# Side-chain swaps in a nanobody against a UrcA family protein

The site on this UrcA family protein from Pseudomonadota posed a mixed chemical problem. An exposed strand offered backbone hydrogen bonds, while the helix beside it carried both acidic and basic side chains. A binder had to cover both surfaces while making up for the water that their polar groups would lose.

Target sequence: MILSLILAFAVQEAPQDELNIEVVGRRLAAISATVSQGAGGKLGCALSETSGYAKLDEQLCRTATACVRKGARDSAGVKACIDKRKPALLADFKRSWRTGQ

Starting nanobody: EVQLVESGGGLVQAGGSLRLFCAASGFTISDYSMSWLRQAPGKRREWVALITAAGSTYYADSVKDRFTISRDNAKNTVSLQMNSLKPEDTAIYFCARAKRYWFGFEPEDYEYWGQGTQVTVSS

This is the structural model for those sequences.
């Protein structure tokens, strides 16, 4: 009786969801962003590949452009700044995955 | 054979409204960022509005709150609703598809273009 109750709570996070999140995490770690500056100070962004999710890709690009606005001046500086923020991006993705968003 | 075909341009009085349409073929519009850009007489082509693959929308300051970009994934079309039109909105309007995995606000960020549709706003 007690054992089956514990197992029911543990099953809330299905193994399939953990596998999908791990794949997204690996892709996110491997993705690089290139930021370009246009006229009027607007910043564009290109990714080396997709995470598989358009919303996460857009959030990664917003992170990359924010990193440039904060003073990252070369590709190494941008990469370091983005890498610091990738765990937070993945955490936000995991929350929306669990809520069905 | 990527193609973009704009329609809905015309002559309209200041304060009026117009809706542009862009029919896309050879690709799925929801996989890319799509934009409207415009070129007024004697000016460089400028970015107007963007809808991202995720569905987020962005606008140039000069058209914000007057123009609305949208897309219809079932028809593979992008639209631009233009309200409160001004003579300075007179231009050729172009539909454009961004480069793969791209998010940008400059003409150089776009790789495929339609031939454009003329919008003329008279006083």
């Amino acid at each position: 009786m007690i054992l089956s109750l514990i197992l029911a709570f543990a099953v809330q996070e299905a193994p399939q969801d953990e596998l999908n999140i791990e794949v997204v995490g690996r892709r996110l770690a491997a993705i690089s962003a290139t930021v370009s500056q246009g006229a009027g100070g607007k910043l564009g962004c290109a990714l080396s590949e997709t995470s598989g999710y358009a919303k996460l890709d857009e959030q990664l690009c917003r992170t990359a452009t924010a990193c440039v606005r904060k003073g990252a001046r070369d590709s190494a500086g941008v990469k370091a700044c983005i890498d610091k923020r990738k765990p937070a991006l993945l955490a936000d993705f995991k929350r929306s995955w669990r809520t069905g968003q | 054979e990527v193609q973009l075909v704009e329609s809905g341009g015309g002559l309209v009085q200041a304060g009026g409204s117009l809706r542009l349409f862009c029919a896309a073929s050879g690709f799925t519009i929801s996989d890319y960022s799509m934009s409207w850009l415009r070129q007024a007489p004697g000016k460089r082509r400028e970015w107007v509005a963007l809808i991202t693959a995720a569905g987020s929308t962005y606008y140039a300051d000069s058209v914000k709150d007057r123009f609305t970009i949208s897309r219809d994934n079932a028809k593979n079309t992008v639209s631009l609703q233009m309200n409160s039109l001004k003579p300075e909105d007179t231009a050729i309007y172009f539909c454009a598809r961004a480069k793969r995995y791209w998010f940008g606000f400059e003409p150089e960020d776009y790789e495929y273009w339609g031939q454009g549709t003329q919008v003329t706003v008279s006083s």

All structures and binding effects described here were inferred by computation, not observed. Numbering is sequential along each chain and follows no antibody scheme.

At the start, the nanobody's CDR3 loop lay along the target strand at Cys45 and Leu47, and CDR2 faced the helix around target Glu58. Each mutant carried swaps in the nanobody and was compared with the baseline, the best design up to that point.

## 1. Position 33

The first mutant had asparagine in place of Ser33, a CDR1 residue with no steady target contact. The swap was computed to be favorable and entered the baseline. Asn33 made no steady contact either, so the contacts did not explain the gain.

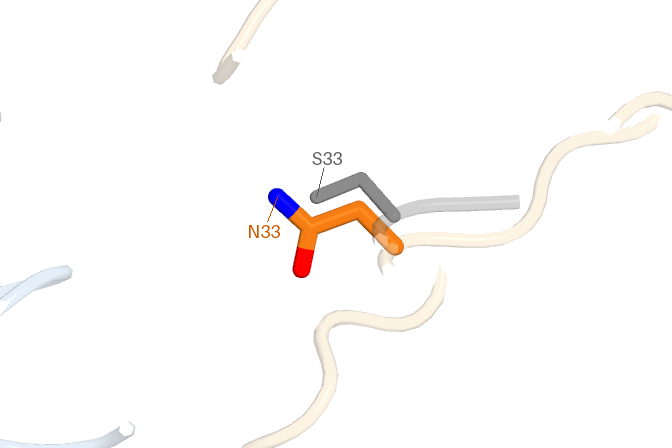
Asparagine (orange) in place of Ser33 (gray), with no target residue (blue in these close-ups) near enough to draw. In every panel, a dashed line is a polar contact in that particular model; the text goes by what most predictions agree on, which may be fewer bonds.

## 2. Positions 103 and 106

Arginine went in place of Phe103, and serine in place of Glu106. Phe103 had paired backbones with target Cys45 and rested against target Asp57, Glu58 and Cys61; Glu106 had touched target Gly38. The pair was computed to be strongly unfavorable. No reliable pose emerged, perhaps because arginine was costly to bury where the ring had sat.

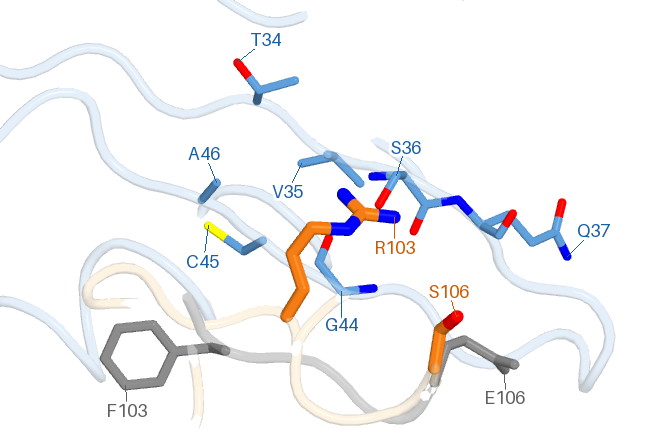
Arginine in place of Phe103 and serine in place of Glu106, overlaid on the baseline pose near target Ser36, Gln37 and Cys45.

## 3. Positions 102 and 105

This mutant carried glutamate in place of Trp102, which had covered target Ala46, and leucine in place of Phe105, which had leaned on target Lys42 and Leu43. Its computed effect was very unfavorable. The nanobody could not be placed with confidence, possibly through loss of aromatic packing along the strand.

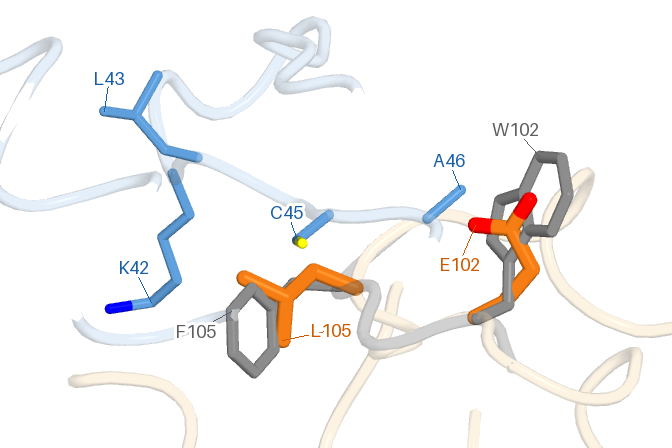
Glutamate in place of Trp102 and leucine in place of Phe105, overlaid on the baseline pose near target Lys42, Leu43 and Ala46.

## 4. Positions 101 and 105

Serine in place of Tyr101 came with lysine in place of Phe105. Tyr101 had paired backbones with target Leu47 and packed against target Leu47, Glu49 and Thr50; Phe105 had met target Lys42 and Leu43. Together they were computed to be highly unfavorable, leaving no dependable pose. Repulsion between the new lysine and target Lys42 may have contributed.

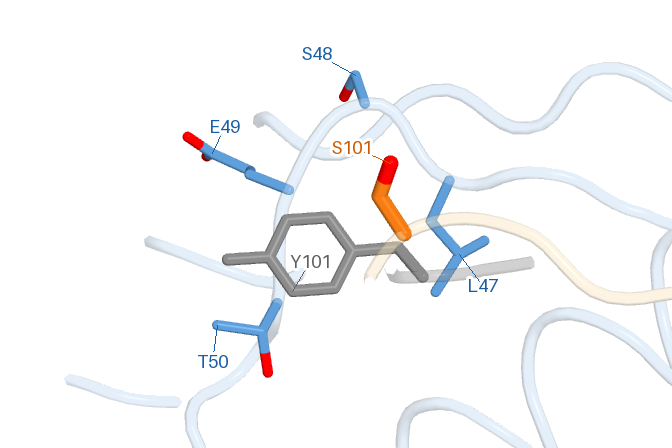
Serine in place of Tyr101, overlaid on the baseline pose beside target Leu47 to Thr50.

## 5. Positions 101 and 106

Aspartate went in place of both Tyr101, which had touched target Leu47, Glu49 and Thr50, and Glu106, next to target Gly38. The result was computed to be strongly unfavorable. The pose became uncertain, conceivably because Asp101 brought negative charge near target Glu49.

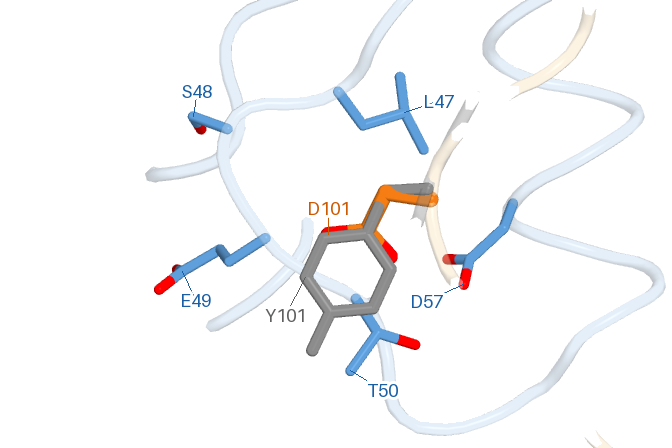
Aspartate in place of Tyr101, overlaid on the baseline pose near target Leu47, Glu49 and Asp57.

## 6. Positions 59, 101 and 103

Arginine stood in place of Tyr59, which had grazed target Lys42, and isoleucine in place of both Tyr101 and Phe103, the backbone partners of target Leu47 and Cys45. The mutant was computed to be roughly neutral and was not kept. Arg59 still grazed the lysine, and the isoleucines preserved the backbone bonds and packing, except against target Asp57. Apparently neither position 101 nor 103 strictly required a ring.

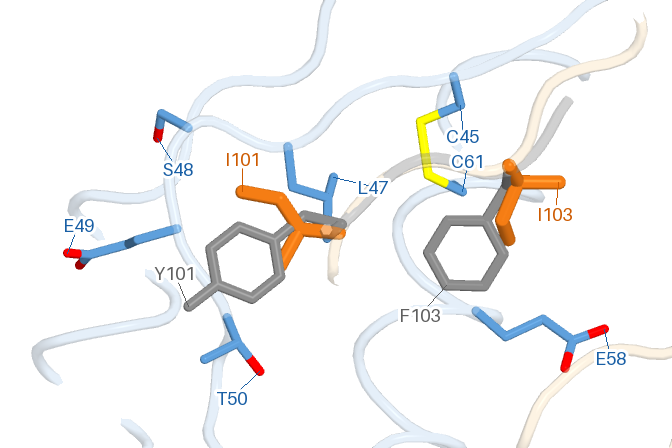
Isoleucine in place of Tyr101 and Phe103, with target Cys45, Leu47, Glu49 and Cys61.

## 7. Positions 58 and 103

Leucine in place of Tyr58 accompanied asparagine in place of Phe103. The tyrosine had hydrogen-bonded to target Glu58 and Arg62, and the phenylalanine had lain against the same helix. The computed outcome was severely unfavorable, with no trustworthy pose. Losing the hydroxyl, the nonpolar packing or both could have been responsible.

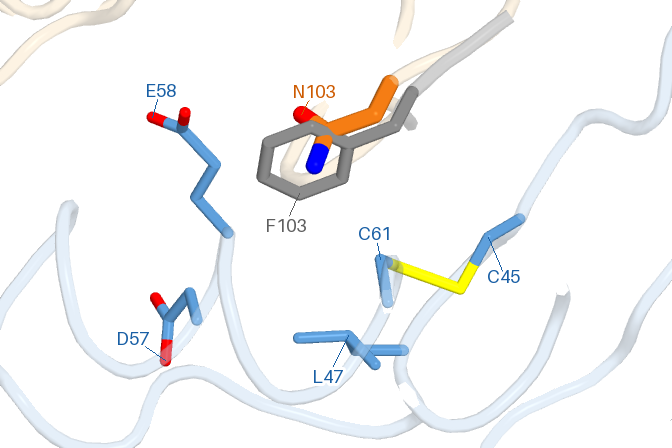
Asparagine in place of Phe103, with target Cys45, Asp57, Glu58 and Cys61.

## 8. Position 58

Leucine in place of Tyr58 was then tried alone, removing the hydroxyl that reached target Glu58 and Arg62. This was computed to be unfavorable. Leu58 only brushed target Arg62, suggesting that the hydrogen bonds mattered. The milder loss also implied that Asn103 had added to the previous mutant's penalty.

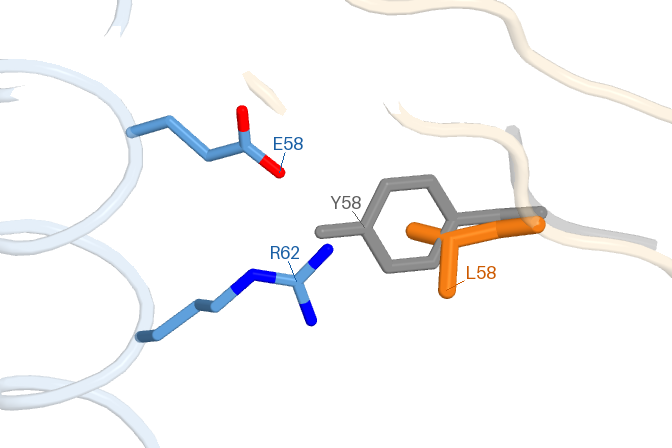
Leucine in place of Tyr58, with target Glu58 and Arg62.

## 9. Position 56

Tyrosine went in place of Ser56, a hydrogen-bond partner of target Glu58. The swap was computed to be very unfavorable. No credible pose remained, probably because the ring crowded the helix and carried its hydroxyl too far out.

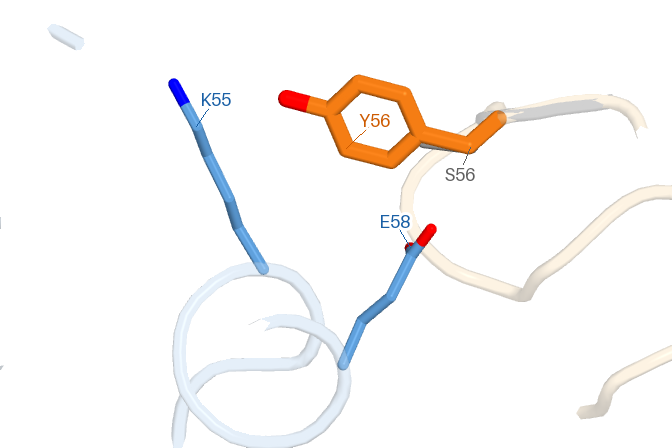
Tyrosine in place of Ser56, overlaid on the baseline pose near target Lys55 and Glu58.

## 10. Positions 101, 102 and 103

This mutant had isoleucine in place of Tyr101, valine in place of Trp102 and asparagine in place of Phe103. The old residues had met target Leu47, Ala46 and Cys45, respectively. The set was computed to be strongly unfavorable, and its pose was unresolved. Since Ile101 had been tolerated earlier, polar Asn103 or the smaller Val102 seemed the likelier cause.

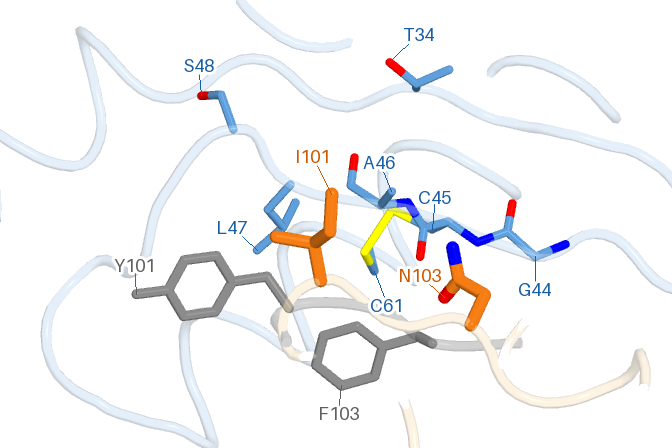
Isoleucine in place of Tyr101 and asparagine in place of Phe103, overlaid on the baseline pose near target Cys45, Leu47 and Cys61.

## 11. Positions 56, 58 and 106

The swaps were asparagine in place of Ser56, arginine in place of Tyr58 and aspartate in place of Glu106. Ser56 and Tyr58 had bonded to target Glu58, while Glu106 had touched target Gly38. A highly unfavorable effect was computed, with no reliable placement. Both hydroxyls were gone, and the new arginine may have repelled target Arg62.

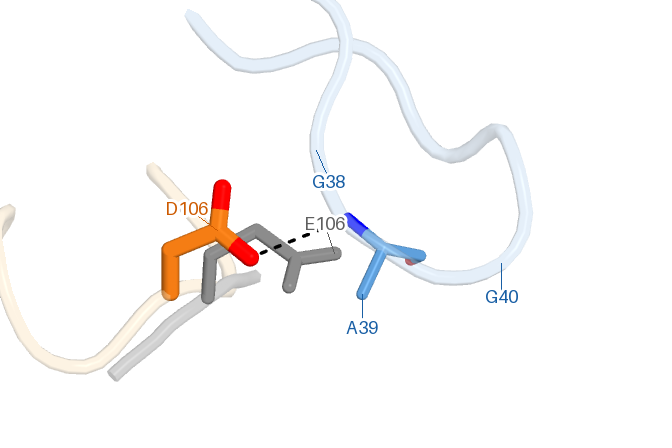
Aspartate in place of Glu106, with target Gly38, Ala39 and Gly40.

## 12. Positions 58, 103 and 104

Serine went in place of Tyr58, tyrosine in place of Phe103 and leucine in place of Gly104. Tyr58 and Phe103 had engaged the target helix, and Gly104 had skimmed target Gly44. The combination was computed to be severely unfavorable and gave no clear pose. Serine may have fallen short of the helix, or the larger CDR3 side chains may have crowded the target.

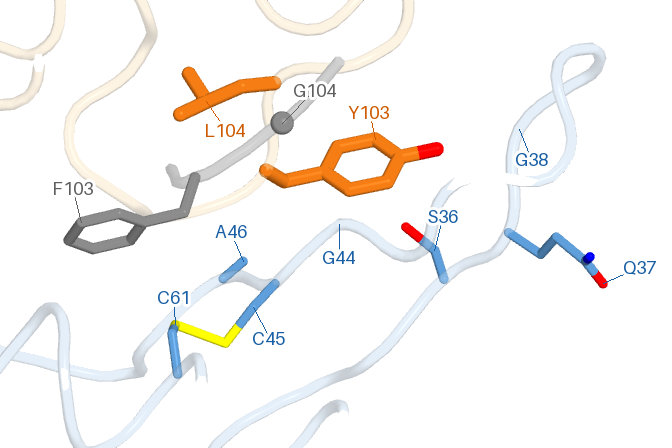
Tyrosine in place of Phe103 and leucine in place of Gly104, overlaid on the baseline pose near target Gly44, Cys45 and Cys61.

## 13. Positions 101 and 106

Asparagine in place of Tyr101, which had contacted target Leu47, Glu49 and Thr50, joined aspartate in place of Glu106, beside target Gly38. The pair was computed to be favorable, and both swaps entered the baseline. Asn101 kept the tyrosine's contacts, while Asp106 added a hydrogen bond to the backbone of target Ala39. That bond may have helped, although neither swap was tested alone.

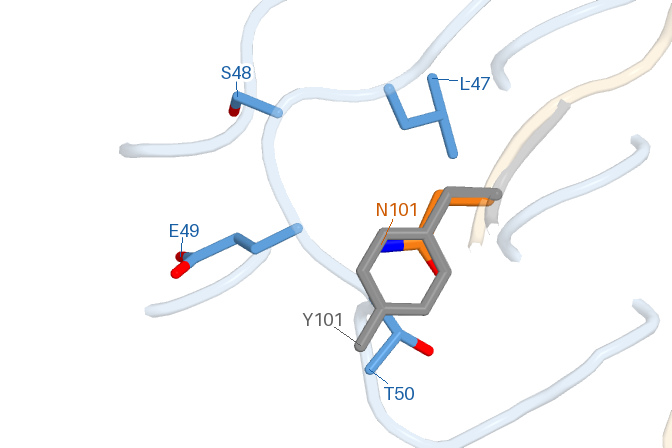
Asparagine in place of Tyr101, with target Leu47 to Thr50.

## 14. Position 56

Alanine in place of Ser56 removed the hydroxyl that had bonded to target Glu58. The change was computed to be strongly unfavorable. Ala56 scarcely reached target Glu58 and Arg62, nanobody Ala54 lost its packing against target Ala54, and Phe103 lost target Asp57. The hydroxyl therefore seemed to help seat the nanobody on the helix.

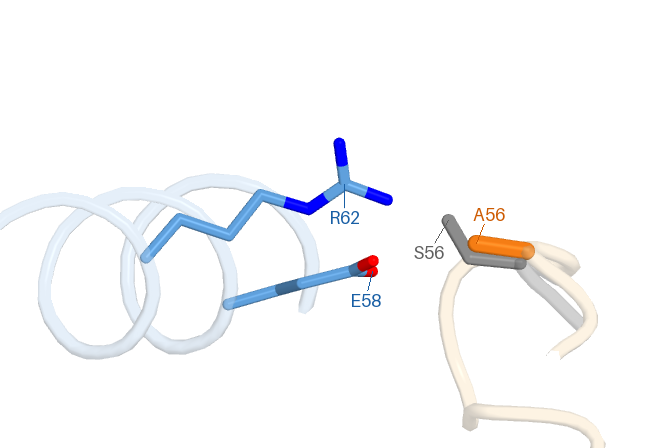
Alanine in place of Ser56, with target Glu58 and Arg62.

## 15. Positions 59, 102 and 106

This mutant combined glutamate in place of Tyr59, arginine in place of Trp102 and glutamate back in place of Asp106. Tyr59 had grazed target Lys42, Trp102 had covered target Ala46, and Asp106 had met target Gly38 and Ala39. Computed to be favorable, it became the baseline. The new residues kept those contacts, including the Ala39 bond, and nanobody Ser56 gained a hydrogen bond to target Arg62. That bond, or attraction between Glu59 and target Lys42, may have contributed, but no single swap could be credited.

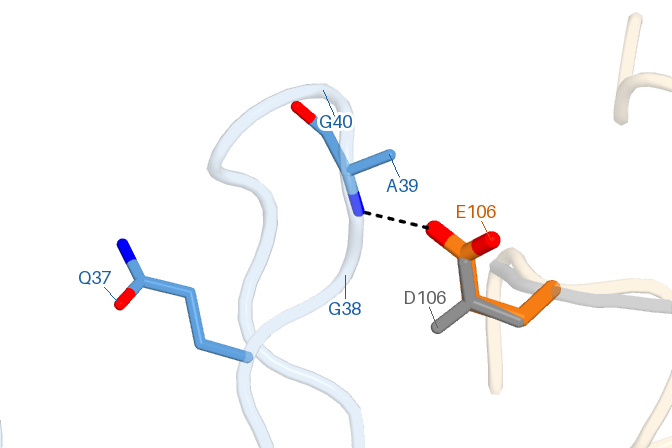
Glutamate in place of Asp106, with target Gln37 to Gly40.

## 16. Position 103

Serine went in place of Phe103, which had paired with target Cys45 and packed against target Asp57, Glu58 and Cys61. The swap was computed to be very unfavorable. No convincing pose survived, presumably because a small polar side chain could not fill the space between strand and helix.

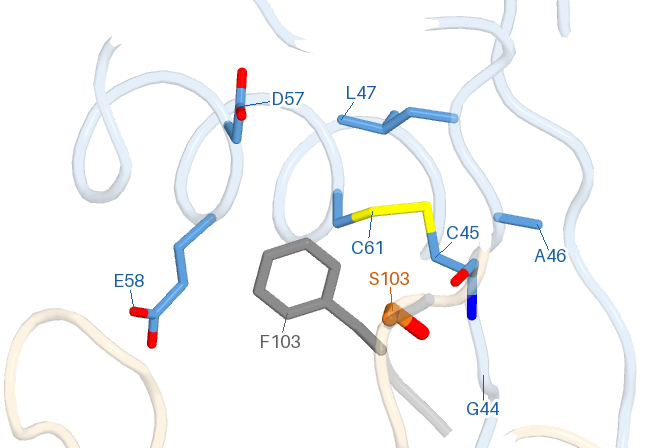
Serine in place of Phe103, overlaid on the baseline pose near target Cys45, Asp57, Glu58 and Cys61.

## 17. Positions 52, 101 and 105

Asparagine stood in place of Thr52, histidine in place of Asn101 and serine in place of Phe105. Thr52 had bonded to target Glu58, Asn101 had paired with target Leu47, and Phe105 had covered target Lys42 to Gly44. The mutant was computed to be highly unfavorable, and its placement was uncertain. Disturbed bonding to the helix and lost packing on the strand were both plausible causes.

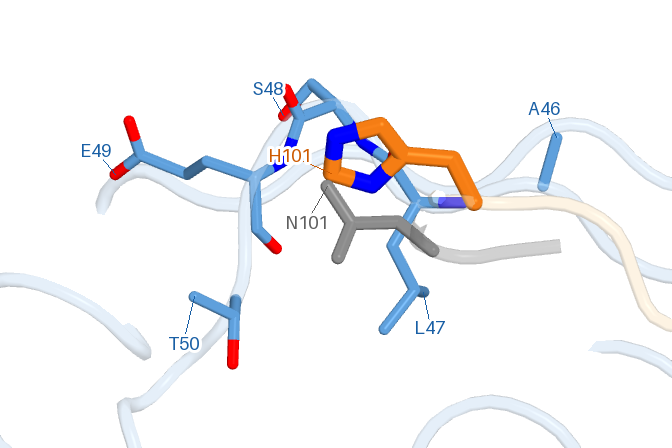
Histidine in place of Asn101, overlaid on the baseline pose beside target Ala46 to Thr50.

## What the predictions favored

The best design was mutant 15, computed to be far more favorable than the start. It carried asparagine in place of Ser33, glutamate in place of Tyr59, asparagine in place of Tyr101 and arginine in place of Trp102, and its interface was predicted with confidence.

Final nanobody: EVQLVESGGGLVQAGGSLRLFCAASGFTISDYNMSWLRQAPGKRREWVALITAAGSTYEADSVKDRFTISRDNAKNTVSLQMNSLKPEDTAIYFCARAKRNRFGFEPEDYEYWGQGTQVTVSS

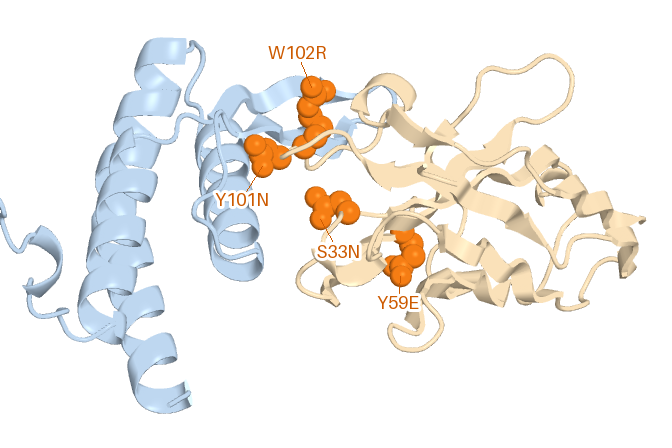
The final complex, with the target pale blue, the nanobody pale orange and side chains that differ from the start as orange spheres.

At the helix, the predictions favored nanobody hydroxyls around target Glu58: Thr52, Ser56 and Tyr58, with the latter two also reaching target Arg62. Single swaps supported a short hydroxyl side chain at 56 and the longer reach of tyrosine at 58.

Along the strand, they favored backbone pairing from nanobody positions 101 and 103, with a sizable nonpolar side chain at 103. Phe105 was best retained, although it was never changed alone. In combination with other swaps, position 101 accepted isoleucine or asparagine, 102 accepted arginine, and 106 accepted either acidic residue for bonding to target Ala39.

The predictions argued against small polar residues at 103, bulk at 56 and removal of the hydroxyls at 56 or 58. Less certainly, they disfavored bulk at 104 and placing like charges beside target Lys42, Glu49 or Arg62.